Client: My target is the archaeal large ribosomal subunit protein eL18: MSKKNPRIRKLVKKLKQKSHQEGTKIWKDIAERLEKPRSNYSEVNISKINRHVKEGEDIIVPGKVLGSGRLEKPVNIAALDFSDTAITKIKQADGEHLSIEELIQKNPKGSGITIIG

The starting nanobody is: EVQLVESGGGLVQPGGSLRLSCAASGFDVSLYLVAWFRQAPGKEREGVSGINIKYGSTYYADSVKGRFTISSDNAKNTVYLQMNSLRPEDTAVYYCARGKRLGLEGIGLELYGYWGKGTLVTVSS

Computed backbone of the complex, before any changes:
């Protein structure tokens, strides 16, 4: 298991803690993905998100969101990172971009969250 | 098209109660931040109460805490403001508003981009 930067190590710890506190699997699933080498992290374009989501859904990408494609629905997207183009397109569709840490605070039980990537 | 239609305003004596309704169309009230604002003559529009059903959050201005209650009927796509113990300073046009986008929280005016026409509440003896 390769060395992780401090932010990722803290996030993984927080995700595992939150999964235990709430009795839910989603935060543990994300934590396990982030424990893998960085080369395995997701890189997901806006077009893939648009194909797989419903309006108002909370989305986690365990990795980076890229700006190719169209987003035609308002969604909340949490990820480790976003391209500037992705941020613009998400806001133009009346959605919001978040860190994973921010989504944990807003939706601690993880209800209605879909993992893409 | 997003629409917000307020009703329930009127003339009421101090200490009385009113229930305002905000019938929404063009979006699902359970997914977005929805709030009541008010504007008295010559005053700035100010946030009164807000609700984000998706995240289970409610917001109240300090001046209305304990007297006003925000709620929703998701089946009717309607948000309510129950106003109890009304005072003359509650006199205003009350507006229903929806947040500019998903994920917003709070009753700051800058967060809201869709507005109803308002309903007048007058508290006077």
């Amino acid at each position: 298991m390769s060395k992780k930067n401090p932010r990722i190590r803290k996030l993984v710890k927080k995700l595992k803690q939150k999964s235990h506190q709430e009795g839910t699997k989603i935060w543990k699933d994300i934590a396990e993905r982030l424990e893998k080498p960085r080369s395995n992290y997701s890189e997901v374009n806006i077009s893939k998100i648009n194909r797989h989501v419903k309006e108002g859904e909370d989305i986690i990408v365990p990795g980076k969101v890229l700006g190719s494609g169209r987003l035609e629905k308002p969604v909340n997207i949490a990820a480790l990172d976003f391209s500037d183009t992705a941020i613009t397109k998400i806001k133009q569709a009346d959605g919001e971009h978040l860190s994973i840490e921010e989504l944990i605070q807003k939706n601690p039980k993880g209800s209605g969250i879909t993992i893409i990537g | 098209e997003v629409q917000l239609v307020e009703s329930g305003g009127g003339l009421v004596q101090p200490g009385g109660s009113l229930r305002l309704s905000c019938a929404a169309s063009g979006f699902d009230v359970s997914l977005y931040l929805v709030a009541w604002f008010r504007q008295a003559p010559g005053k700035e529009r100010e946030g009164v109460s807000g609700i984000n059903i998706k995240y289970g959050s409610t917001y109240y201005a300090d001046s209305v805490k304990g007297r006003f209650t925000i709620s929703s009927d998701n089946a009717k796509n309607t948000v309510y403001l129950q106003m109890n113990s009304l005072r003359p300073e509650d006199t205003a046009v009350y507006y229903c508003a929806r947040g500019k986008r998903l994920g917003l929280e709070g009753i700051g005016l800058e967060l809201y981009g869709y507005w109803g026409k308002g309903t007048l509440v007058t508290v006077s003896s």

How does it sit?

Consultant: Every structure and outcome here is predicted, with no binding measurements behind it. Numbering is sequential along each chain, not an antibody scheme.

In the binder's CDR1, L31 rests on target G56, and Y32 hydrogen-bonds to target E55. In CDR2, K54 hydrogen-bonds to target G56's backbone, while Y55 hydrogen-bonds to target D58 and N76 and lies against D58, K106 and N107. In CDR3, R101 forms a salt bridge with target E96 and leans on D94, near the like-charged K91. Binder L102 nestles against target G56, P74 and V75, pairing backbones with D94. Binder G103's backbone hydrogen-bonds to target K106.

Client: With that as the reference, is Y55R/G103L worth pursuing?

Consultant: No, it is predicted to bind worse. Arginine could pair with target D58 but lacks the ring lying there, and leucine may crowd target K106. No reliable pose emerges to check either idea.

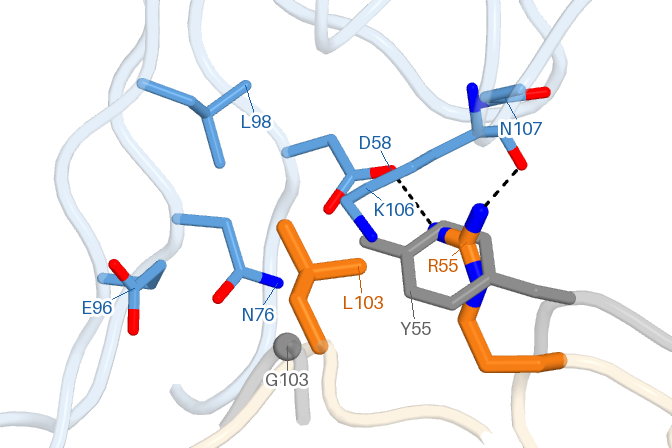
Y55R/G103L near target D58, N76 and K106, with old side chains gray, new ones orange and target residues blue. The close-ups each come from a single predicted structure, whose polar contacts are dashed; the text follows the consensus of the predictions, so the two can differ.

Client: Should R101L/Y114V be avoided?

Consultant: Yes, predicted binding drops. Leucine cannot keep the salt bridge to target E96, which plausibly matters more than binder Y114's faint touch on target D94. The candidate's placement is uncertain.

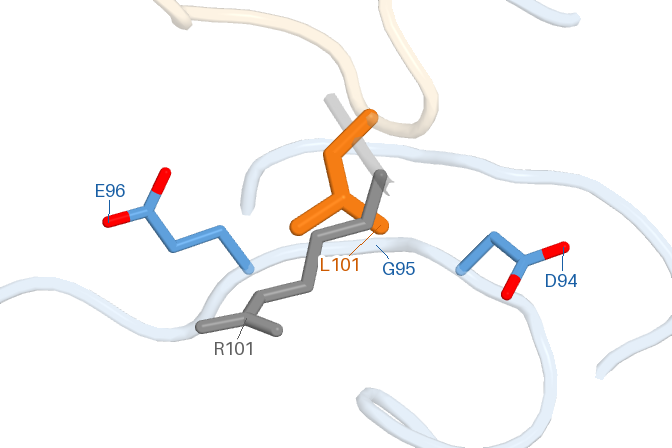
R101L beside target D94, G95 and E96.

Client: Would R101Y/L104E be expected to bind better or worse than the reference?

Consultant: Worse, as modelled, with no settled pose. Binder L104 only grazes target K106, while tyrosine removes the positive charge facing target E96. That attraction may outweigh any repulsion from target K91.

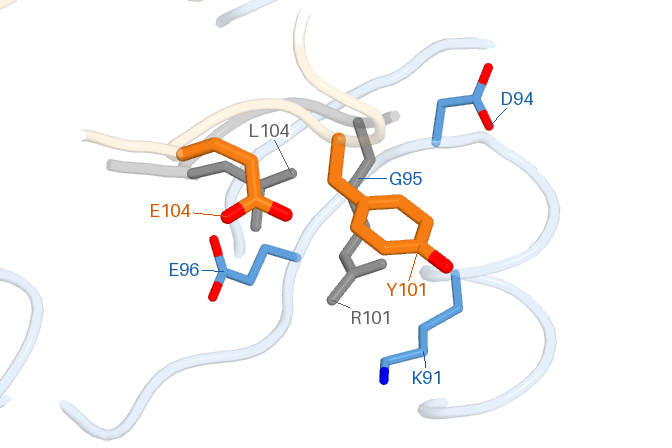
R101Y/L104E with target K91, D94 and E96.

Client: Assuming K54Y/E105Q were built, would it beat the reference?

Consultant: Probably not; it is predicted to fall far short. Binder K54 gives up the amine that can bond to target G56's backbone, and E105 loses its charge at the fringe of target K106. The new contacts are unresolved.

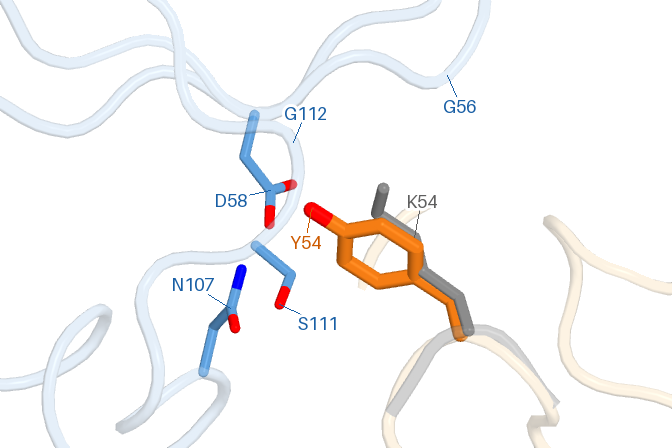
K54Y overlaid on the reference pose, near target G56 and D58.

Client: Explain whether K100N/L102N gains or loses predicted affinity.

Consultant: It loses affinity in the model, which cannot place it reliably. Binder K100 merely brushes target D94, so the likelier cause is polar asparagine replacing leucine against the nonpolar target P74 and V75.

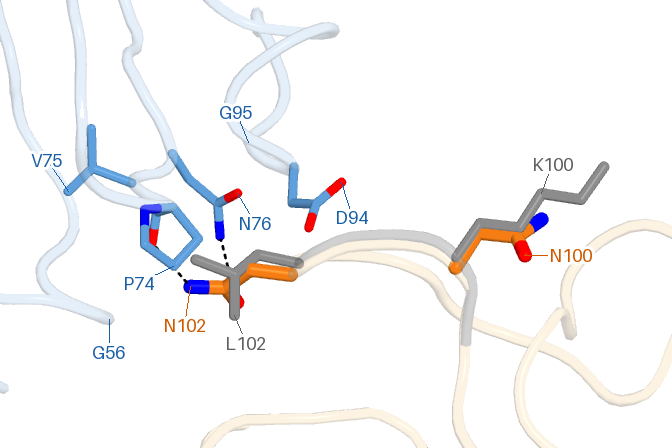
K100N/L102N with target P74, V75 and D94.

Client: Is L31Y/K100S worth pursuing?

Consultant: No, its computed binding is weaker. Tyrosine may be too bulky where leucine meets target G56, and serine removes a positive charge near target D94. Without a dependable pose, both explanations are tentative.

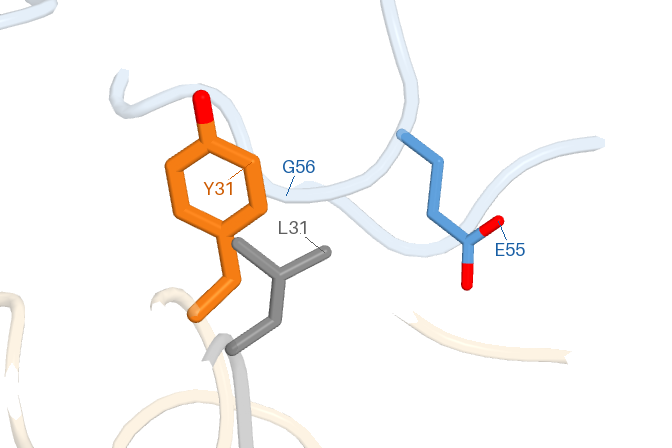
L31Y beside target E55 and G56.

Client: Should Y32L/K54G be avoided?

Consultant: Yes, expected binding drops sharply. The pose is unclear, but neither new side chain can hydrogen-bond, so the links to target E55 and G56 presumably go together.

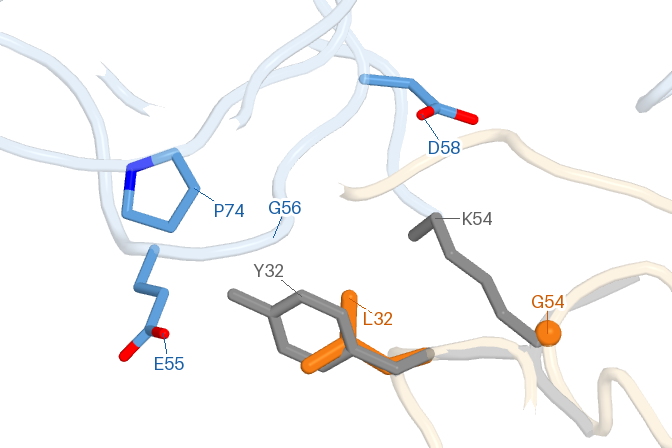
Y32L/K54G overlaid on the reference pose, near target E55, G56 and D58.

Client: Would L102F/G103S fare better or worse than the reference?

Consultant: Worse, by prediction, and it has no convincing placement. Phenylalanine stays hydrophobic but may fit target P74 and V75 less neatly than leucine. Serine could also restrict the backbone that bonds to target K106.

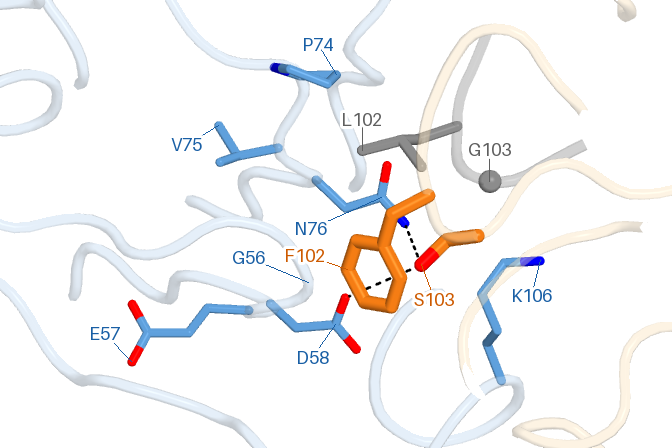
L102F/G103S with target P74, V75 and K106.

Client: If Y32R/L102D were built, would it beat the reference?

Consultant: Probably not; modelled binding is far weaker. Arginine might suit target E55, tyrosine's partner, but aspartate brings a charge to leucine's nonpolar patch, near acidic target D94. That seems costly, although the geometry is uncertain.

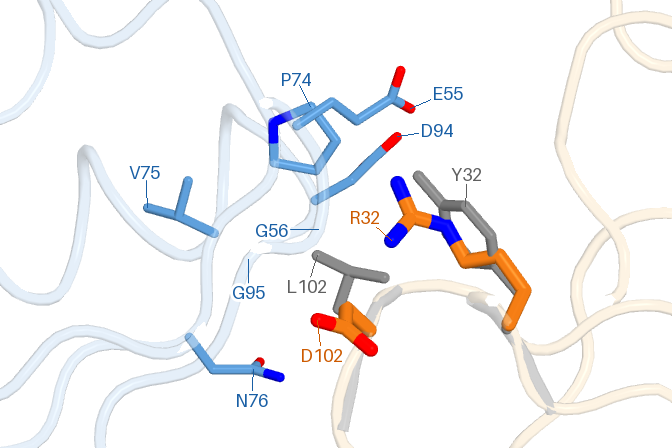
Y32R/L102D overlaid on the reference pose, near target E55, P74, V75 and D94.

Client: Does Y32L/Y55Q gain or lose computed affinity?

Consultant: It is predicted to lose a great deal. Leucine lacks the hydroxyl for target E55, and glutamine lacks the ring that covers target D58, K106 and N107. No trustworthy pose shows what replaces those contacts.

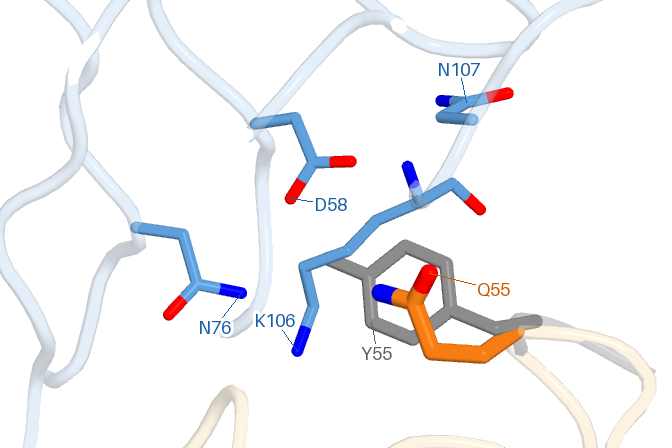
Y55Q overlaid on the reference pose, near target D58, N76, K106 and N107.

Client: Is S57I/G108P worth pursuing?

Consultant: Yes, it is predicted to bind better and becomes the reference. Neither position holds a steady target contact before or after, though binder L102 now also rests against target N76. Proline may stiffen CDR3 in a useful shape, but neither swap can be credited alone.

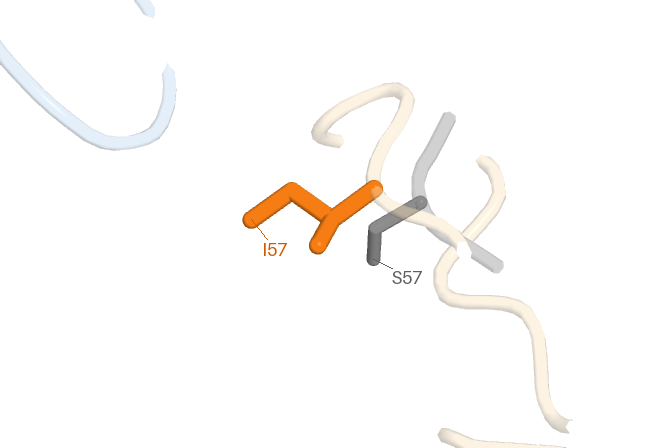
S57I, with no target residue close enough to draw.

Client: Should N52L/L109P be avoided?

Consultant: No, it boosts predicted binding, and both swaps carry forward. These CDR2 and CDR3 positions make no lasting target contact in either form, so contacts don't explain the gain. A change in loop shape is one possibility.

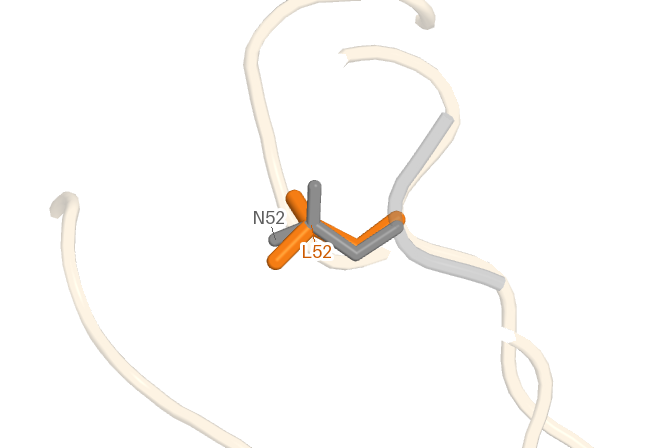
N52L, with no target residue within drawing range.

Client: Would G99T/G113A fare better or worse than this reference?

Consultant: Better, as computed, making it the new reference. Neither CDR3 position engages the target steadily, before or after, but binder Y32 now presses against target E55 besides hydrogen-bonding to it. Replacing flexible glycines may steady the loop.

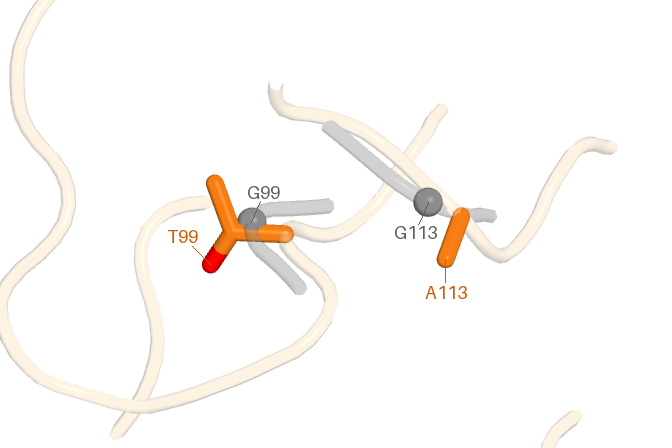
G99T/G113A, with no target residue near enough to show.

Client: Assuming K54R/L102F were built, would it beat the reference?

Consultant: Probably not; it is expected to fall far short. In this reference, binder K54 bonds to target G56's backbone and forms a salt bridge with D58, while binder L102 fits against target P74, V75, N76 and G95. The swaps preserve charge and hydrophobicity, suggesting that shape matters, though the candidate has no reliable pose.

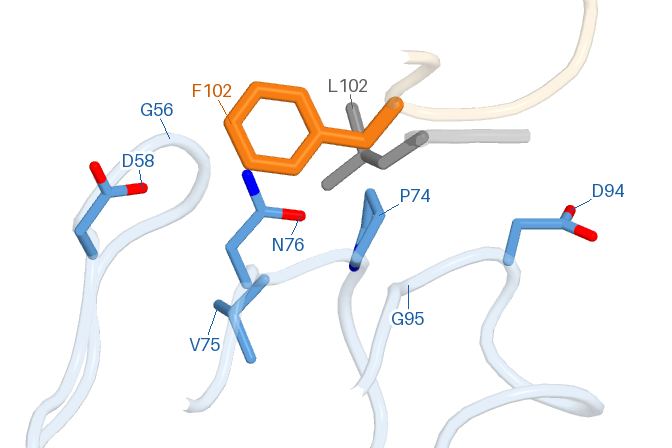
L102F among target P74, V75, N76 and G95.

Client: Explain whether L102V/G103A gains or loses modelled affinity.

Consultant: It loses heavily in the prediction. Valine keeps the backbone bond to target D94 and still touches P74, but no longer V75, N76 or G95. Alanine leans on target E96, where glycine only skims N76, E96 and K106. Binder R101 gains a hydrogen bond to target G95's backbone, while binder Y32 stops pressing on target E55. The added contacts apparently cannot offset the lost packing.

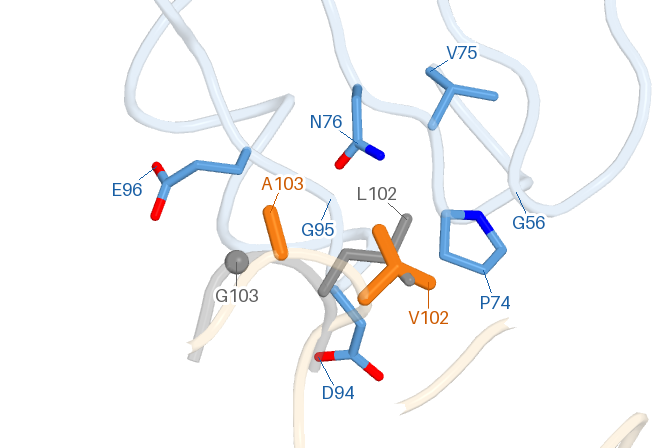
L102V/G103A with target P74, V75, D94 and E96.

Client: Is Y32K/K100N worth pursuing?

Consultant: No, it is predicted to bind far worse. Lysine could pair with target E55 but cannot reproduce tyrosine's ring and hydroxyl there. Binder K100 only brushes target D94, so losing tyrosine is the stronger suspect, though the new contacts are unresolved.

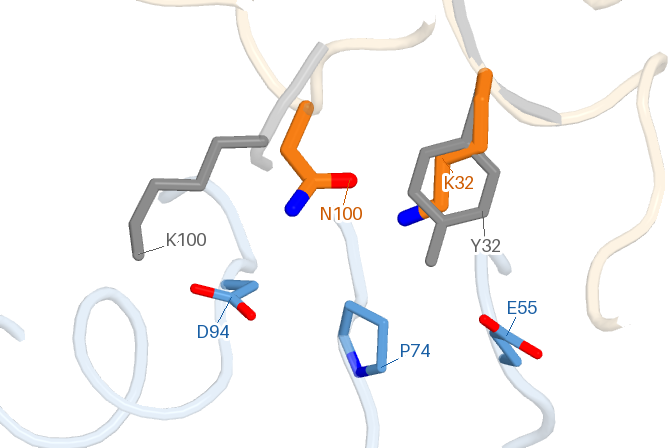
Y32K/K100N overlaid on the reference pose, near target E55, P74 and D94.

Client: Which design is best overall?

Consultant: The one carrying N52L/S57I/G99T/G108P/L109P/G113A: EVQLVESGGGLVQPGGSLRLSCAASGFDVSLYLVAWFRQAPGKEREGVSGILIKYGITYYADSVKGRFTISSDNAKNTVYLQMNSLRPEDTAVYYCARTKRLGLEGIPPELYAYWGKGTLVTVSS

Its predicted binding is far better than the starting design's, with moderate confidence in the interface.

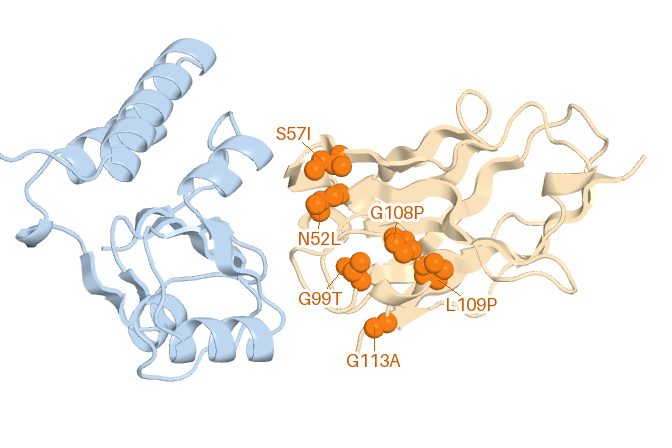
The final complex, with the target pale blue, the binder pale orange and side chains changed from the start as orange spheres.

Client: What does this target want from a binder?

Consultant: The predictions favor leucine at binder 102, fitted against target P74, V75, N76 and G95 and pairing backbones with D94. Around it, they favor tyrosines at binder 32 and 55, offering rings and hydrogen bonds to target E55 and D58. Complementary charges complete the interface: binder K54, R101 and E105 pair with target D58, E96 and K106, respectively.

They argue against making binder 102 polar, aromatic or shorter, replacing those tyrosines, neutralizing those charges or enlarging binder G103, although paired swaps leave individual blame uncertain. What they favor is keeping the contact residues and changing loop positions around them, including prolines and fewer glycines in CDR3, which may hold the binding surface in shape.